# Mutational analysis of a nanobody against a Theileria prefoldin subunit

The target is a prefoldin subunit from Theileria, possibly a single domain of it.

Target sequence: MTSVDAMKATMKRLEKERVTLLGQMEDVSQDSSEHRLVLKNLSKLPSDRKCYRIIGGVAVERTVEEVMPSLASHADMLDQLREKLKGHLDTLNTEINKLGESLQNTIKQQQSSN

Starting nanobody, numbered sequentially along the chain: QVQLQESGGGLVQAGGSLRLSCAASGSTINSGLLTWYRQAPGKQREWVATMYRGEYLFYASSVEGRFTLSRDNAKNTVYLQMNSLKPEDTAVYYCNLYRGFSDYWGQGTQVTVSS

This is the structural model for those sequences.
Amino acid sequence: MTSVDAMKATMKRLEKERVTLLGQMEDVSQDSSEHRLVLKNLSKLPSDRKCYRIIGGVAVERTVEEVMPSLASHADMLDQLREKLKGHLDTLNTEINKLGESLQNTIKQQQSSN
Amino acid sequence: QVQLQESGGGLVQAGGSLRLSCAASGSTINSGLLTWYRQAPGKQREWVATMYRGEYLFYASSVEGRFTLSRDNAKNTVYLQMNSLKPEDTAVYYCNLYRGFSDYWGQGTQVTVSS
């Protein structure tokens, strides 16, 4: 296996990791959007409005003001996860760019040595 | 492809009960917002009840205490149990799923409550 072949194999792996990471970020964004939509709708209701949460298969009575903090906390955690995934994506993009430059330079050196 | 199919509508006398079903395919009922709406002739569509992520249940004030959401995960189906029905509950009932930034609608089932 040549060093060019090894770099190409690594590039393919990194590109696949990037696709996976983008999919994870999309899933987190969808979940966050849904949480925030629910929070927006609940903010229009009286704070003492009855609602229910299913716990262990049983519907437990709550109020809007009781469920909103939990939903807000989950939305915040999803946004923090999205930021963490973005940081991983930035690192991965940097690695891909550096490897692409190394690959290009190695190819040029091989062509110049001929 | 997400598809929703409502069933269980019909004619019932005031004070009676019906159970509506919303069977889903192409998506689990335990994700997103699964909402029942109703629309009477000449009126705007009215929110009835929502199940969020199979975990949270919300009801319009007009149906609170009379209508109950439930689910059967094995059948991927959400139920709307409607008790103490009134003539003003007469409408076409629609099931909606919001997921993936898109709305999916069933075709509706007619509920008619006679006085």

All structures and binding effects described here are computed and would need experimental confirmation.

## 1. Tyr52 to Arg

Binder Tyr52, in CDR2, rests against Glu34, His35 and Val38 of a target helix and hydrogen-bonds to His35. Mutation to Arg is predicted to leave the binder's hold much looser than that of the parent sequence. No reliable pose emerges; a flexible, charged chain probably substitutes poorly for a ring on this partly nonpolar surface.

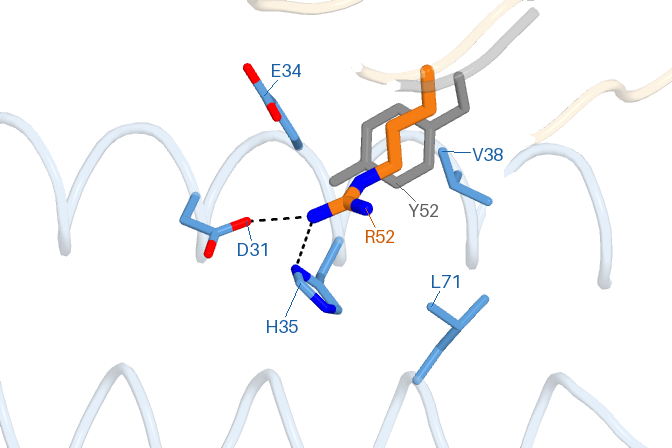
Tyr52 to Arg, with the old side chain gray, the new one orange, and target residues including Glu34, His35 and Val38 blue. In every panel, a dashed line is a polar contact in that particular model; the description keeps to bonds found in a majority of the models.

## 2. Phe58 to Ile

Binder Phe58, also in CDR2, contacts target Val38, Leu42 and Cys51, between a helix and a strand. The Ile mutant should bind far less avidly than the parent sequence. The complex cannot be modelled with confidence, and the shorter, branched side chain may fail to span this hydrophobic patch.

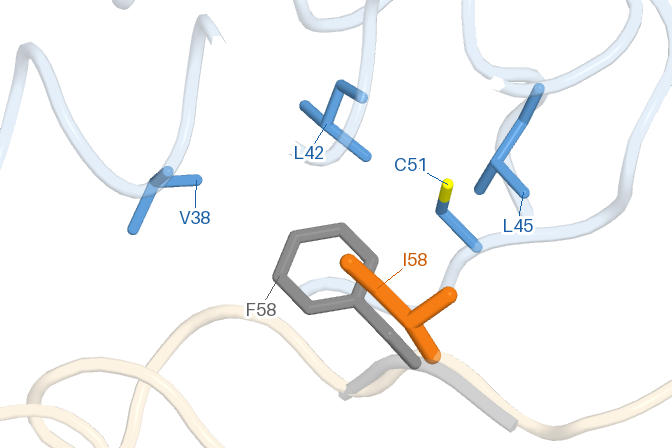
Phe58 to Ile, with target Val38, Leu42, Leu45 and Cys51.

## 3. Tyr52 to Asn

Asn replaces the binder's Tyr52 ring, which covers target Glu34, His35 and Val38. Much weaker binding is computed, again without a dependable pose. Asn can form hydrogen bonds but offers little surface, suggesting that polarity cannot replace the packing of a ring.

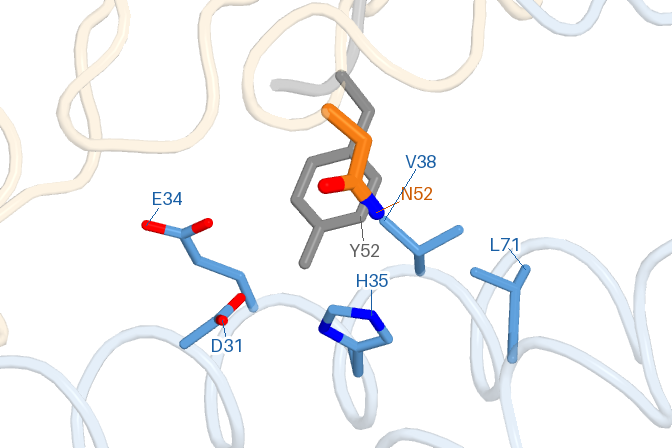
Tyr52 to Asn, with target Glu34, His35, Val38 and Leu71.

## 4. Phe58 to Met

Met takes the place of binder Phe58 against target Val38, Leu42 and Cys51. The modelled hold is far looser than that of the parent sequence, and the binder's placement is uncertain. Since Ile and Met are both hydrophobic, the patch seems to require the breadth and rigidity of an aromatic side chain.

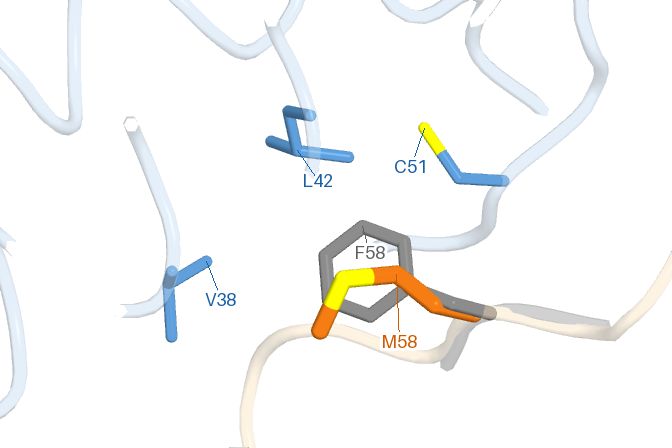
Phe58 to Met, with target Val38, Leu42 and Cys51.

## 5. Arg53 to His and Tyr98 to Arg

This variant changes binder Arg53 in CDR2, which lies against and hydrogen-bonds to target His35, and Tyr98 in CDR3, which contacts target Glu34 and Leu37. The double mutant is expected to bind more avidly, and becomes the parent sequence.

His53 touches target Asp31 and hydrogen-bonds to Glu34, while Arg98 retains only the Leu37 contact. Elsewhere, binder Gly100 gains a backbone hydrogen bond to target Glu34, and binder Phe101 leaves target Gln30. CDR3 may sit better on the helix, but this variant alone cannot separate the two mutations.

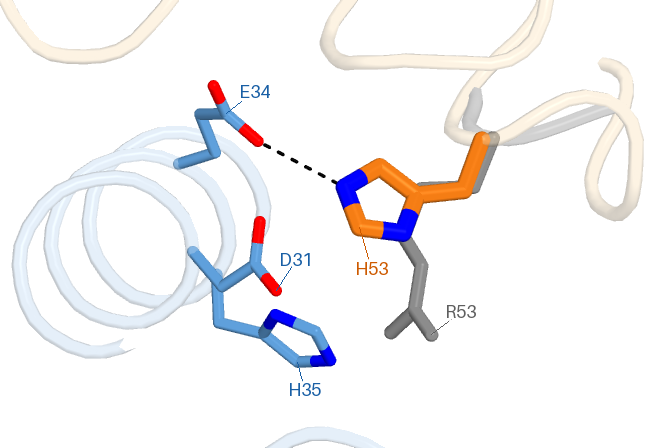
Arg53 to His, with target Asp31, Glu34 and His35.

## 6. Gly100 to Tyr

Binder Gly100, in CDR3, forms backbone hydrogen bonds with target Ser33 and Glu34. Computed binding for the Tyr mutant is much weaker than for the parent sequence. No credible pose is found, plausibly because a bulky side chain prevents the loop from approaching the helix so closely.

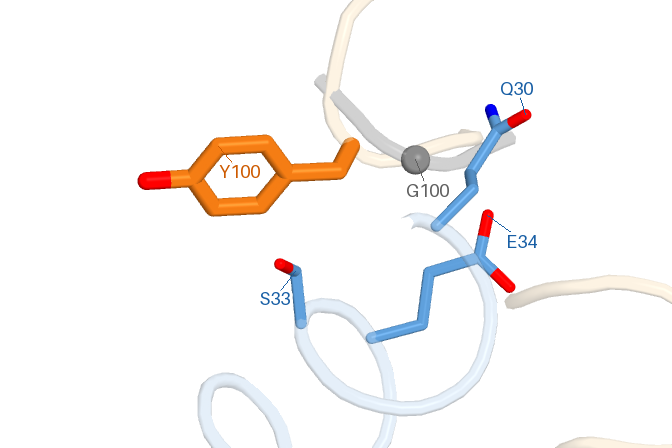
Gly100 to Tyr, with target Gln30, Ser33 and Glu34.

## 7. Arg99 to Lys

Binder Arg99, in CDR3, forms salt bridges with target Asp31 and Glu34 and a hydrogen bond with Gln30, and lies against Gln30 and Glu34. Mutation to Lys loosens the predicted hold. Lys99 merely grazes target Glu34, and binder His53 loses contact with target Asp31. Charge alone appears insufficient: the broad guanidinium group of Arg can engage several partners more readily than an amine can.

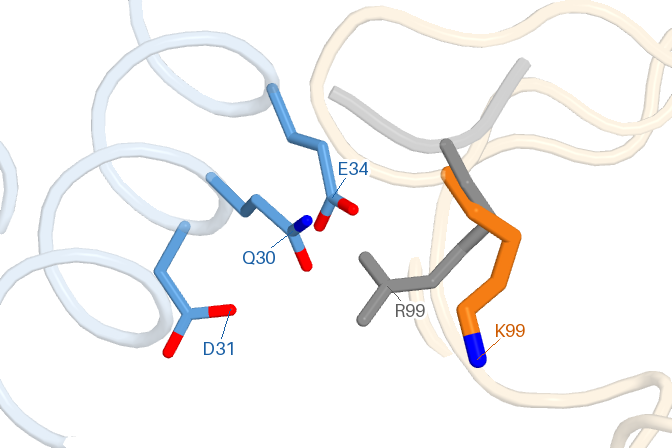
Arg99 to Lys, with target Gln30, Asp31 and Glu34.

## 8. Leu33 to Phe and Tyr59 to Ile

Binder Leu33, in CDR1, contacts target Glu34 and Val38. Binder Tyr59, in CDR2, rests on target Tyr52 and makes a backbone hydrogen bond to target Arg49. The mutant carrying Phe33 and Ile59 should bind far less avidly than the parent sequence.

Both new residues keep their packing partners, but the Arg49 bond disappears. Binder Phe58 and Arg98 lose target Val38 and Leu37, respectively; binder His53 shifts from target Asp31 to His35, and binder Tyr56 gains a hydrogen bond to target Ser70. Crowding by Phe33 or loss of the Tyr59 ring could underlie this rearrangement, and neither is tested alone.

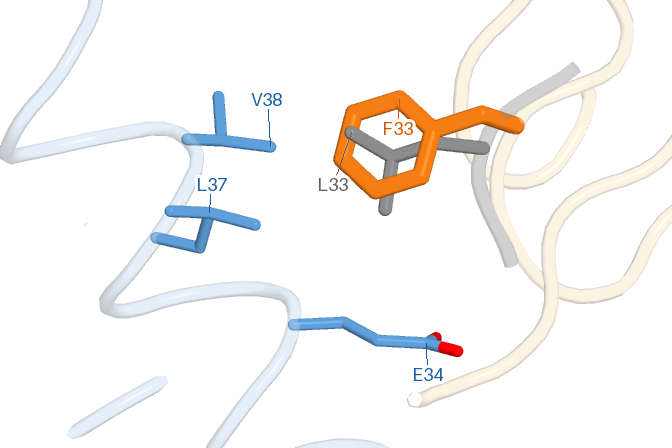
Leu33 to Phe, with target Glu34, Leu37 and Val38.

## 9. His53 to Arg

Binder His53, which touches target Asp31 and hydrogen-bonds to Glu34, reverts to Arg. Tighter binding is computed, and this variant becomes the parent sequence.

Arg53 recovers its packing and hydrogen bond with target His35, probably through its longer reach. Binder Leu33 gains contact with target Leu37, while binder Arg99 stops packing against target Gln30. Only Tyr98 to Arg now distinguishes this sequence from the start, so that mutation accounts for the predicted gain so far, perhaps by adding positive charge near an acidic stretch of helix.

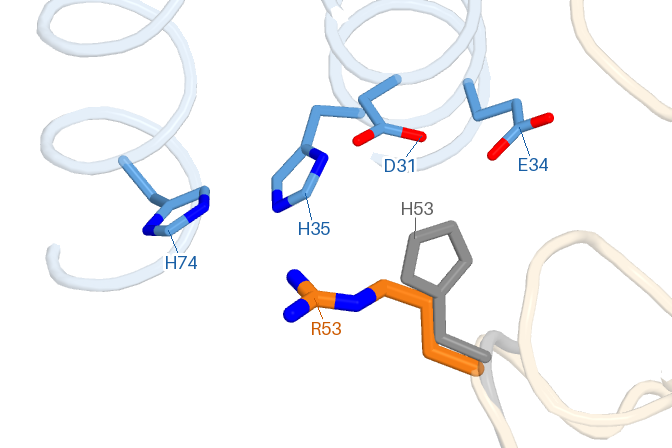
His53 to Arg, with target Asp31, Glu34, His35 and His74.

## 10. Tyr56 to Thr

Binder Tyr56, in CDR2, lies against Arg53 of the target strand and Val67 and Leu71 of a second target helix. Thr is predicted to leave the hold much looser than in the parent sequence. The pose becomes unreliable, presumably because Thr is too short to bridge these elements.

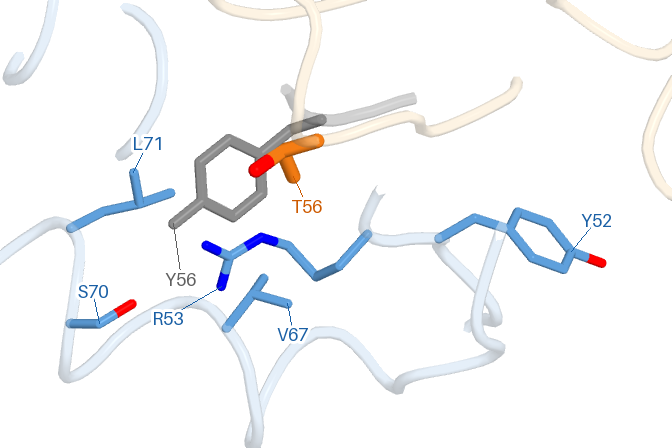
Tyr56 to Thr, with target Arg53, Val67, Ser70 and Leu71.

## 11. Arg53 to Tyr and Phe101 to Met

Binder Arg53 contacts and hydrogen-bonds to target His35, while binder Phe101, in CDR3, rests on target Ser33. The double mutant is expected to bind far less avidly than the parent sequence. With no trustworthy pose, contacts cannot explain the loss, which could arise from either mutation or both.

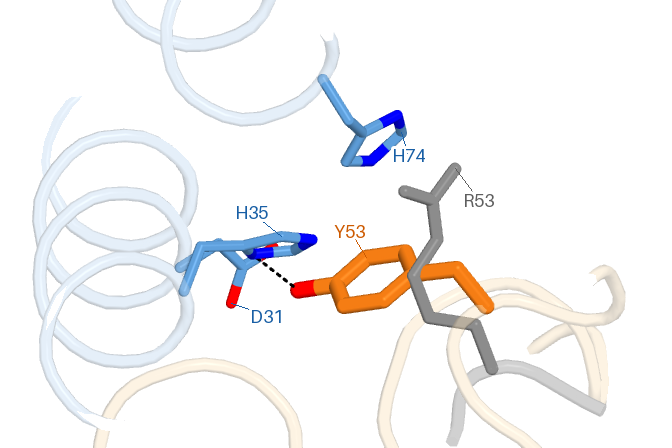
Arg53 to Tyr, with target Asp31, His35 and His74.

## 12. Glu55 to Ile

Binder Glu55, in CDR2, pairs its backbone with that of target Ile54. Computed binding for the Ile mutant is essentially unaltered, and the parent sequence is retained. The backbone hydrogen bond persists, which probably explains the tolerance of so different a side chain.

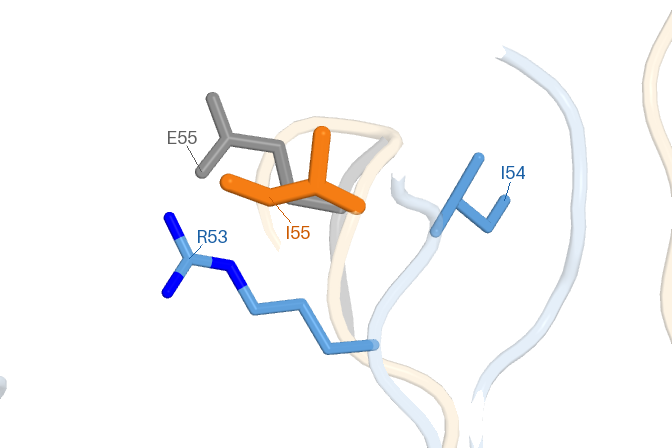
Glu55 to Ile, with target Arg53 and Ile54.

## 13. Tyr52 to Phe

Binder Tyr52 packs against target Glu34, His35 and Val38 and hydrogen-bonds to His35; mutation to Phe removes only its hydroxyl. The predicted hold is tighter, and this variant becomes the parent sequence.

Phe52 gives up the hydrogen bonding but keeps the packing and also reaches target Leu71. Together with the Arg and Asn variants, this suggests that the site rewards an aromatic ring, and that partly burying a hydroxyl costs more than its hydrogen bonds return.

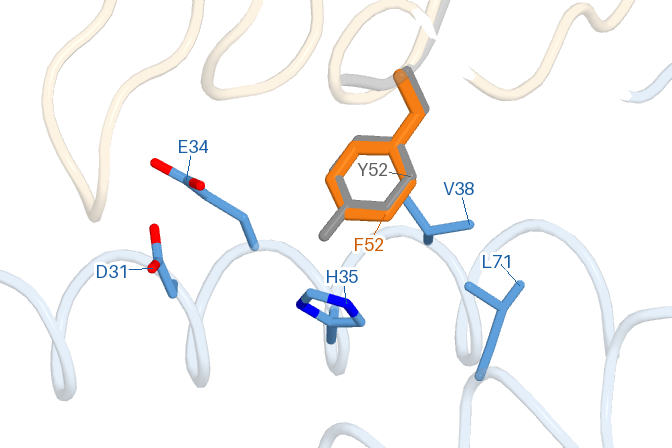
Tyr52 to Phe, with target Glu34, His35, Val38 and Leu71.

## 14. Phe101 to Tyr

Binder Phe101, whose only contact is target Ser33, acquires a hydroxyl. The Tyr mutant should bind about as well as the parent sequence, and is not carried forward. The ring still lies on Ser33, and the hydroxyl probably faces solvent.

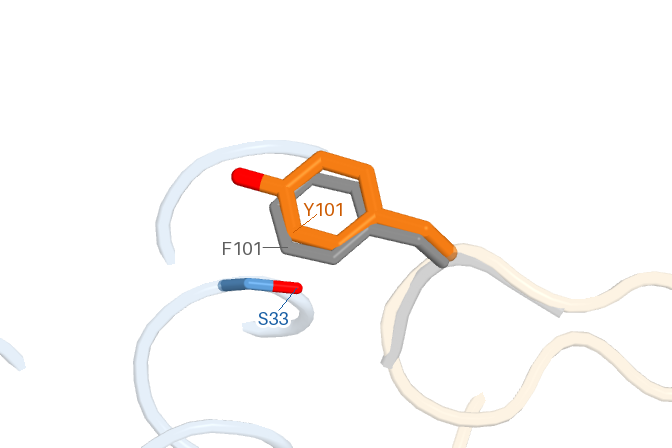
Phe101 to Tyr, with target Ser33.

## 15. Gly100 to Pro

Pro replaces binder Gly100, whose backbone hydrogen-bonds to target Ser33 and Glu34. The calculation gives much weaker binding than for the parent sequence.

Pro100 touches both residues but bonds to neither. Binder Arg99 loses its links to target Gln30 and Glu34, and binder Arg53 trades packing on target His35 for a salt bridge with Glu34. Pro lacks an amide hydrogen and restricts the backbone; given the Tyr result, the loop probably depends on the small size and flexibility of Gly.

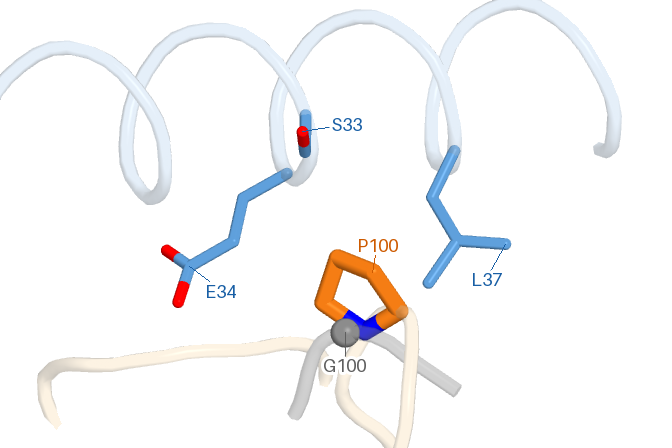
Gly100 to Pro, with the old binder laid onto the new pose beside target Ser33, Glu34 and Leu37.

## 16. Arg99 to Met

Met replaces binder Arg99, the partner of target Gln30, Asp31 and Glu34. The modelled hold is looser than that of the parent sequence. Met99 makes only marginal contact with target Glu34, which instead forms a salt bridge with binder Arg53 as that residue stops packing on target His35. As with Lys, a long side chain without a guanidinium group seems unable to sustain the polar network.

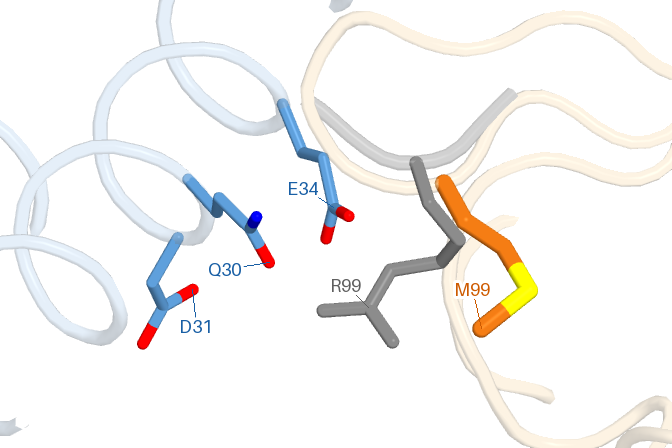
Arg99 to Met, with target Gln30, Asp31 and Glu34.

## Final design and requirements of the target

The best design is variant 13, which carries Tyr52 to Phe and Tyr98 to Arg. It is predicted to bind far better than the starting nanobody, with a confidently modelled interface.

Final sequence: QVQLQESGGGLVQAGGSLRLSCAASGSTINSGLLTWYRQAPGKQREWVATMFRGEYLFYASSVEGRFTLSRDNAKNTVYLQMNSLKPEDTAVYYCNLRRGFSDYWGQGTQVTVSS

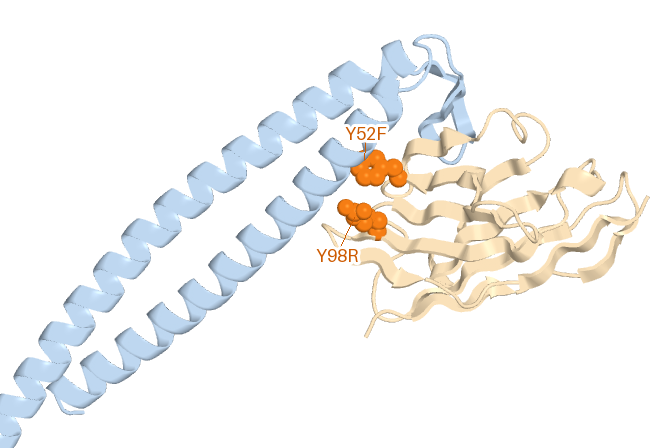
The final complex, with the target pale blue, the binder pale orange and side chains that differ from the start as orange spheres.

The predictions favor aromatic side chains in CDR2 against the target's hydrophobic surface: Phe52 at His35, Val38 and Leu71, Tyr56 at Val67 and Leu71, and Phe58 at Val38, Leu42 and Cys51. Alongside them, binder residues 55 and 57 pair through their backbones with the target strand.

Around the target's acidic Asp31 and Glu34, the predictions favor Arg99 for salt bridges, Gly100 for close backbone approach, Arg over Tyr at binder position 98, and Arg over His at 53. Binder position 55 tolerates Ile, and 101 tolerates Tyr. Leu33 and Tyr59 are best retained, although they are tested only together. The changes to avoid are nonaromatic replacements at binder positions 52, 56 and 58, loss of the guanidinium group at 99, and bulk or rigidity at 100.